A single tryptophan stands out on a largely helical stretch of the target, a sigma factor from Eubacterium callanderi. The binder is a 94-residue minibinder.

Target sequence: MKDERYKLVEKWVQKAQEGDQKAKEMLLLSFKPLMLSMVQKYVYNPSDYEDAGQDACCAFLESVRDFDPEASVYFHVFIRLRL

Starting binder sequence: SDEETDRRIDEILEDFEDGRLSAVEALIALARVAIEAAEEGNERKVDELQPFMYLAVAEDPELRALAQRLADSGFEEDALREVYEEAEEIARRQ

Modelled complex:
């Protein structure tokens, strides 16, 4: 795969896995607008937005923590964020 | 068209990581790609550009504030153009 876009993301993911809390914050802040946009698309009731957003953030951080080189979990998270 | 856009994004990010583009220059280039995608009605590609624009400016508080304004607008085309113009002004000051 020759996507420089995902190389940049992966670089920050590796820093976060090494315990860099700033990298975790940067990743979360960078993807939070996209996660909120997805929540608004798929969550019917606006009163559920905050809880769904927190669930998405937790799932995102868990995927960063658990990133597998085969990328099935990380790839799955990326696809959901893109949709 | 999506493949050409992907190639432009990849070039911009490679240049940024290699030091050939500054953070503000990368933001300007990515915003231009996003404006062109929005003009074509390619909302999916505009959405894909969001995290890369934020990551490119992650270490510059002024540029992050500008990108945050764009995010708050919902990545609207008019906001993209405003961010593009303001980023160019910031680049001229630097």

All structures and effects here are computed, not measured, and come from comparing predicted interfaces. Each variant mutates the running best, initially the starting binder, which the model cannot place confidently on the target.

## Variant 1

There is budget only for variants predicted to improve binding. Does Leu55Tyr qualify?

Result: It does not; predicted binding goes down. Position 55 lies in the binder's third helix. Neither version docks convincingly, so no contacts can explain the decline.

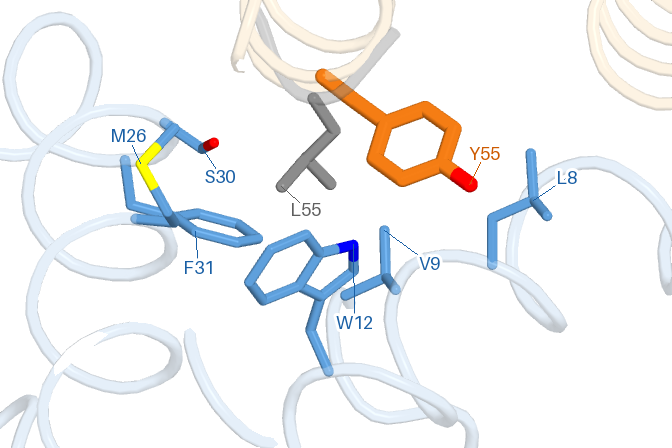
Leu55Tyr is shown near target Leu8, Val9 and Trp12, with the old side chain gray, the new one orange and target residues blue. Throughout, dashed lines are the polar contacts of just the one model drawn; some don't hold up in repeat predictions, and the text doesn't count them.

## Variant 2

True or false: with Asp10His + Leu13Arg, the binder is predicted to bind less well than the running best.

Result: True. These mutations remove an acid and a hydrophobic side chain from the binder's first helix. The placement remains uncertain, leaving the cause unknown.

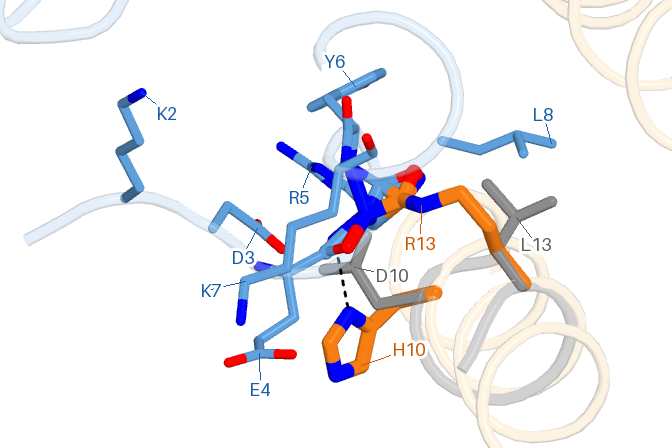
Asp10His + Leu13Arg is shown with target Asp3, Glu4, Arg5 and Leu8.

## Variant 3

How is predicted binding affected by Gln50Tyr + Tyr54Arg?

Result: Positively, and a well-defined complex appears. On the binder's third helix, Tyr50 rests against target Ser30 and Pro33, while Arg54 lies along target Leu29 and Ser30. Aromatic rings often pack well on proline, which may help, but the two effects cannot be separated. Both mutations are carried forward.

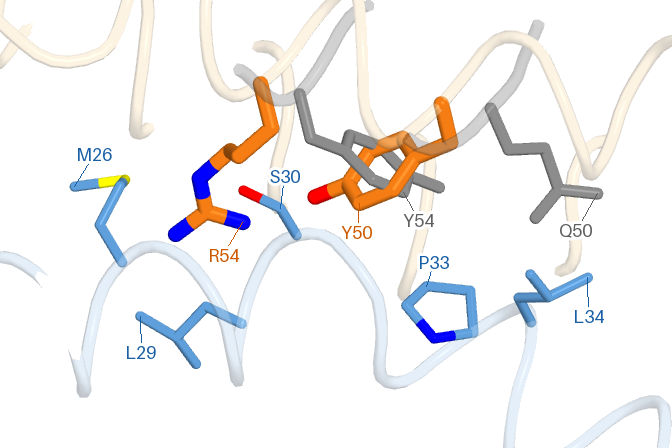
Gln50Tyr + Tyr54Arg is shown with target Leu29, Ser30 and Pro33.

## Variant 4

Is Asp10Asn expected to increase the binder's affinity for the target?

Result: No; little change is expected. Binder Asp10 forms a salt bridge with target Arg5 and hydrogen-bonds to its backbone, but also sits near the like-charged target Asp3. Neutral asparagine keeps the hydrogen bond while losing both the attraction and the repulsion, which may roughly cancel. Asp10 stays.

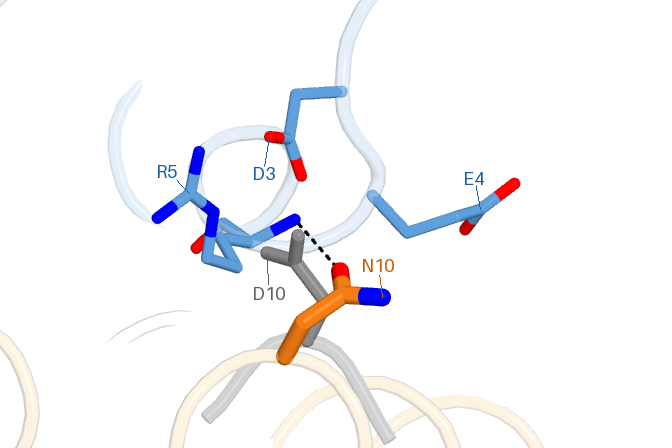
Asp10Asn is shown with target Asp3, Glu4 and Arg5.

## Variant 5

Would Asp10Gln + Arg54Ile be worth keeping for predicted binding?

Result: Not especially; it barely changes. Binder Gln10 gives up the bonds to target Arg5 and touches target Glu4 instead. Ile54 covers target Leu29 and Ser30 as arginine does, suggesting that packing matters more than charge there. Other contacts come and go, and neither mutation is kept.

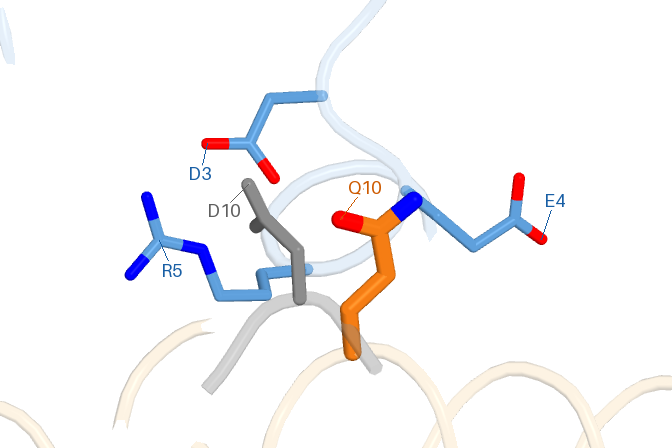
Asp10Gln is shown with target Asp3, Glu4 and Arg5.

## Variant 6

Does Glu17Asp + Arg64Gln earn a place in a budget reserved for predicted improvements?

Result: It does; predicted binding goes up. Arg64, in the binder's fourth helix, sits close to the positive target Lys22. Glutamine removes that repulsion and still contacts target Met26. Binder Glu17 only grazes target Glu4 and Leu8, whereas Asp17 puts its negative charge near Glu4. Relief at position 64 is therefore the likelier explanation, though it is not tested alone. Both mutations are carried forward.

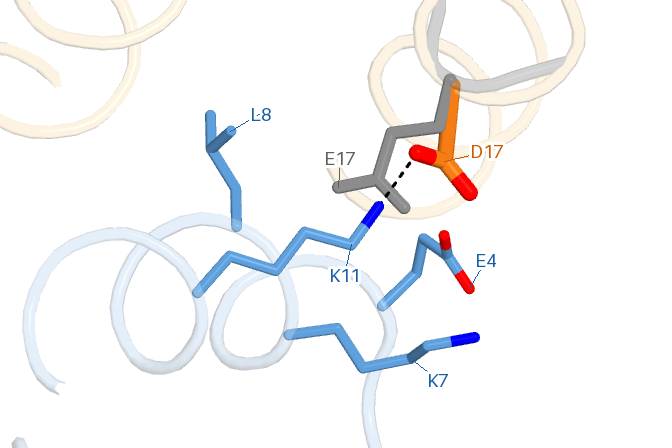
Glu17Asp is shown with target Glu4, Lys7, Leu8 and Lys11.

## Variant 7

True or false: Asp47Leu leaves the binder with weaker predicted binding than the running best.

Result: True, by a wide margin. Asp47, in the binder's third helix, hydrogen-bonds to target Ser37, which leucine cannot do, and the complex is no longer reliably predicted. Variant 5 loses that same bond without harm, so its loss alone seems an insufficient explanation.

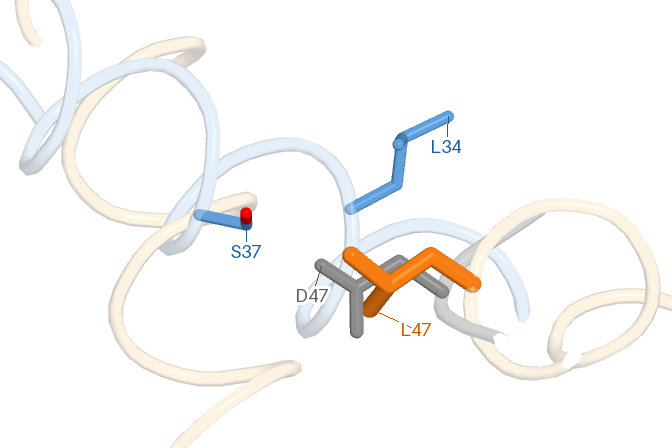
Asp47Leu is laid onto the earlier design's pose, with target Leu34 and Ser37.

## Variant 8

What does Leu13Val + Leu55Gly do to predicted binding?

Result: It lowers it sharply, and the docking becomes uncertain. In the running best, binder Leu55 nestles among target Leu8, Val9, Trp12, Leu27 and Ser30, while Leu13 leans on target Glu4 and Arg5. Glycine would empty that mostly hydrophobic pocket and could loosen the helix, making it the main suspect, although valine may contribute.

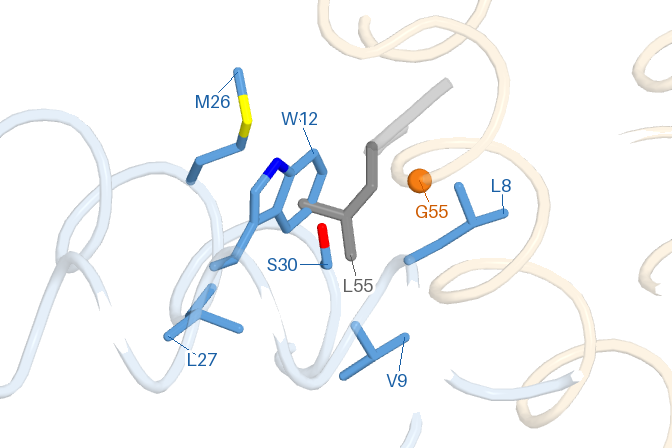
Leu55Gly is shown with target Leu8, Val9, Trp12, Leu27 and Ser30.

## Variant 9

Should Leu13Asn + Pro51Ile be expected to raise affinity?

Result: No; it is expected to stay about level. Binder Asn13 loses leucine's contact with target Glu4, but still touches target Arg5 and hydrogen-bonds to its backbone. Ile51 occupies proline's place against target Ser30 and Phe31. Each replacement appears to offer a comparable interaction, and neither is kept.

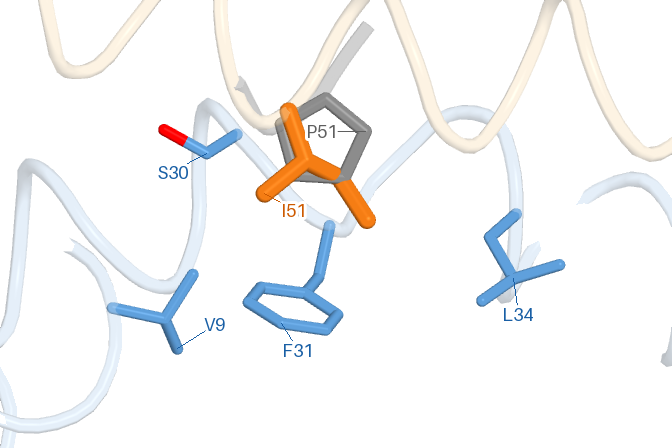
Pro51Ile is shown with target Val9, Ser30, Phe31 and Leu34.

## Variant 10

If Leu55Gln + Glu59Asp were adopted, would predicted binding justify keeping it?

Result: No, it declines steeply, and the model cannot settle on a placement. Glu59, in a binder loop, only brushes target Lys15, so shortening it seems a minor change. More probably, polar glutamine is a poor substitute for leucine in the greasy pocket beside target Trp12.

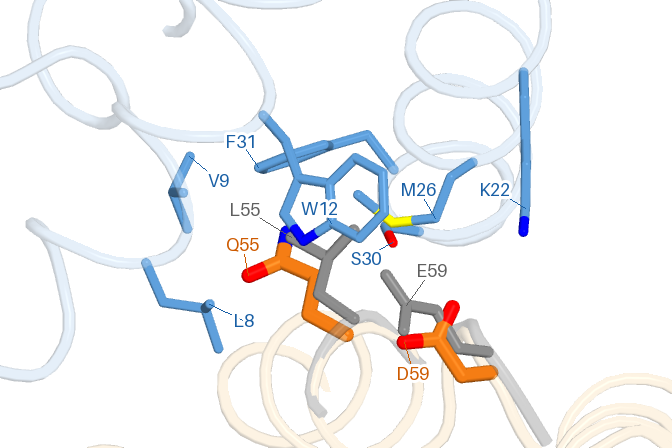
Leu55Gln + Glu59Asp is shown with target Leu8, Val9, Trp12 and Met26.

## Variant 11

Only predicted gains in binding fit the budget. Does Asp6Gln + Gln64Met qualify?

Result: It does not; predicted binding is flat. Binder Gln6 loses aspartate's salt bridge to target Arg5, while Met64 maintains the contact with target Met26. The binder shifts, and its first helix trades some contacts around Arg5 for new ones with target Lys7 and Leu8, perhaps compensating for the loss.

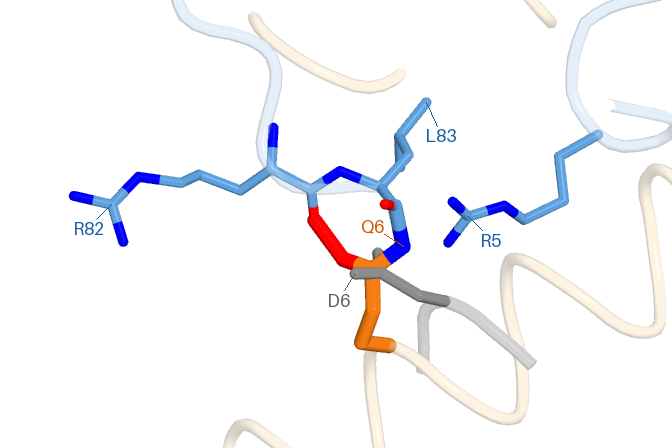
Asp6Gln is shown with target Arg5, Arg82 and Leu83.

## Variant 12

True or false: Ala56Val weakens predicted binding relative to the running best.

Result: False; it is predicted to bind about as well. On the binder's third helix, both alanine and valine make only glancing contact with target Leu8, so this position seems peripheral. Binder Leu13 gains a contact with Leu8, without evident benefit. Ala56 stays.

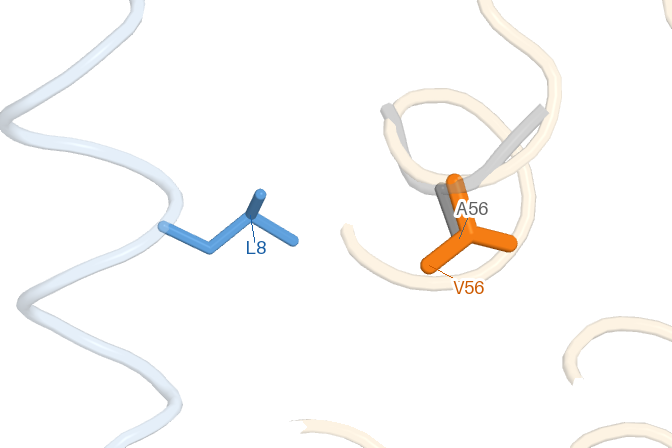
Ala56Val is shown with target Leu8.

## Variant 13

How does predicted binding respond to Leu13Ile + Glu59Asp?

Result: Hardly at all. Binder Ile13 retains leucine's contacts with target Glu4 and Arg5 and adds target Leu8. Asp59 skims target Trp12 instead of Lys15. Neither is kept, but the tolerance of Asp59 here points more firmly to Gln55 as the problem in variant 10.

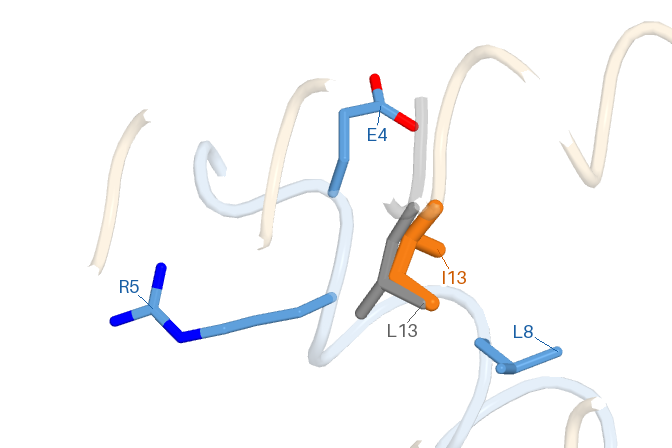
Leu13Ile is shown with target Glu4, Arg5 and Leu8.

## Variant 14

Is Leu55Tyr expected to increase affinity in the current running best?

Result: No; a large decrease is expected, and the well-defined docking disappears. Binder Leu55 fits among target Leu8, Val9, Trp12, Leu27 and Ser30, where a long, rigid ring with a polar tip probably cannot. Together with the glycine and glutamine variants, this suggests that the pocket selects for both size and hydrophobicity.

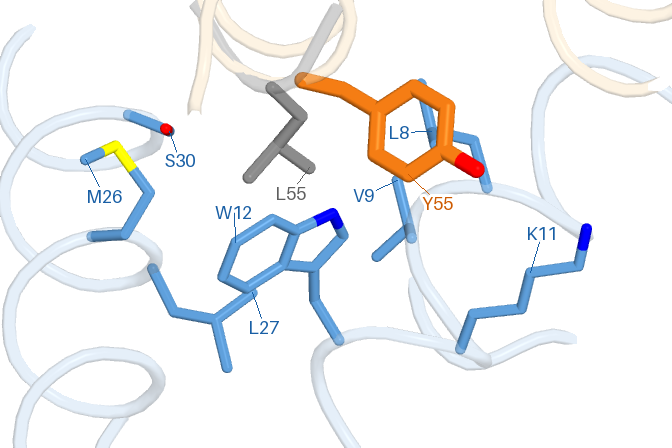
Leu55Tyr is laid onto the earlier design's pose, with target Leu8, Val9, Trp12 and Leu27.

## Variant 15

Would adopting Asp47Leu + Phe75Leu be worthwhile for predicted binding?

Result: Yes, it improves. Binder Leu47 exchanges the hydrogen bond to target Ser37 for packing across target Pro33, Leu34 and Ser37. In a binder loop, Phe75 presses on Pro33, whereas the smaller Leu75 scarcely reaches it. Since Asp47Leu alone is strongly unfavorable in the same background, Leu75 may make room for it, although Phe75Leu is not tested alone. Both mutations are carried forward.

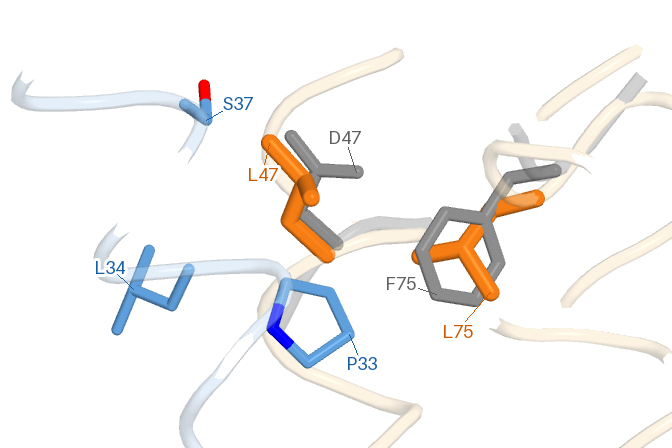
Asp47Leu + Phe75Leu is shown with target Pro33, Leu34 and Ser37.

## Variant 16

On a budget limited to predicted improvements, does Pro51Lys + Ala58Leu make the cut?

Result: It does not; predicted binding falls heavily, leaving no dependable placement. Binder Pro51 sits against target Ser30 and Phe31, and the loop residue Ala58 against target Trp12 and Met26. Lysine may bury a charge where nonpolar isoleucine is tolerated, and leucine may overfill alanine's space. Either or both could be responsible.

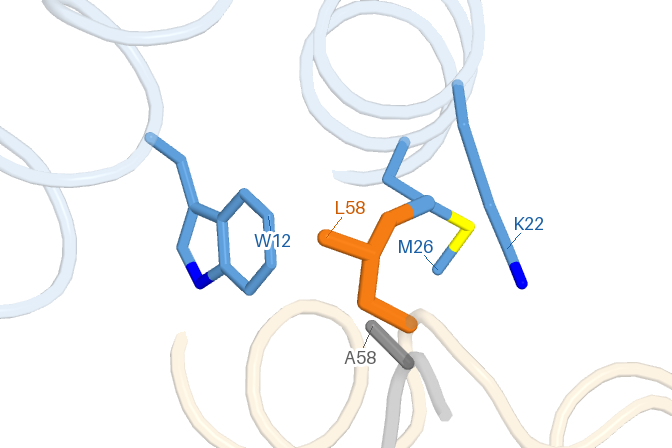
Ala58Leu is shown with target Trp12, Lys22 and Met26.

## Variant 17

True or false: with Ile9Leu + Tyr50Phe, the binder is expected to hold the target less well than the running best.

Result: True. Yet binder Leu9 still touches target Arg5, and Phe50 still lies on target Ser30 and Pro33. Binder Asp10 loses a contact with target Glu4, but the contacts do not clearly explain the decline. Ile9 and Tyr50 stay.

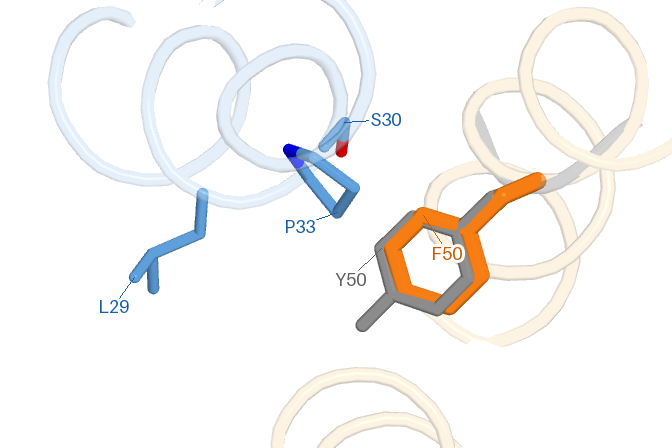
Tyr50Phe is shown with target Leu29, Ser30 and Pro33.

## Variant 18

How is predicted binding affected by Asp17Lys?

Result: Positively. Asp17, on the binder's first helix, faces the like-charged target Glu4, and lysine turns that repulsion into a salt bridge. Binder Leu13 also gains packing against target Glu4 and Leu8. The charge reversal plausibly explains the improvement, and Lys17 is kept.

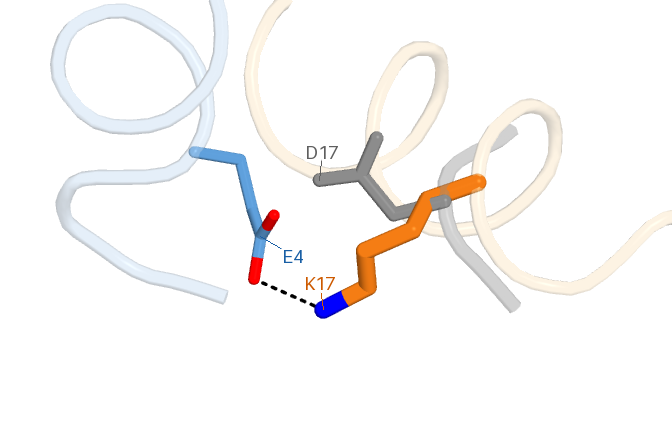
Asp17Lys is shown with target Glu4.

## The overall best

Variant 18 is the overall best, with a confidently modelled interface and far better predicted binding than the starting binder. Relative to the start, it carries Glu17Lys + Asp47Leu + Gln50Tyr + Tyr54Arg + Arg64Gln + Phe75Leu.

Final binder sequence: SDEETDRRIDEILEDFKDGRLSAVEALIALARVAIEAAEEGNERKVLELYPFMRLAVAEDPELQALAQRLADSGLEEDALREVYEEAEEIARRQ

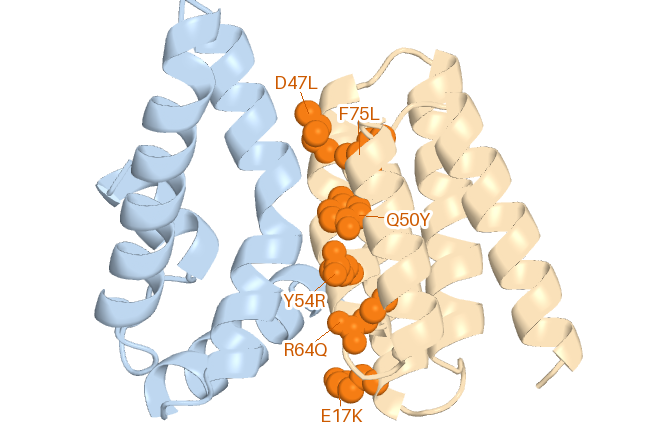
The whole final complex is shown with the target pale blue, the binder pale orange and side chains that differ from the start as orange spheres.

## What this target wants

The predictions favor a mostly hydrophobic core supplied by the binder's third helix. Leu55 fills the pocket at target Leu8, Val9 and Trp12, with binder Phe52 beside it on Val9. Nonpolar Pro51 meets target Phe31, and small Ala58 fits against target Trp12 and Met26. Binder Tyr50 and a side chain able to pack at 54 cover target Leu29, Ser30 and Pro33. Leu47 extends this patch to target Leu34, but is favored only alongside Leu75.

At the edges, the predictions favor complementary charges: binder Lys17 opposite target Glu4, and a neutral residue at 64 near target Lys22. Binder Asp6 and Asp10 pair with target Arg5, although variants that neutralize either one fare about as well. Binder positions 13, 56 and 59 also tolerate some change.

The predictions argue most strongly against glycine, glutamine or tyrosine at binder position 55, Leu47 with Phe75 still present, and Lys51 combined with Leu58. They also disfavor Leu9 combined with Phe50, and an acid at 17 facing target Glu4.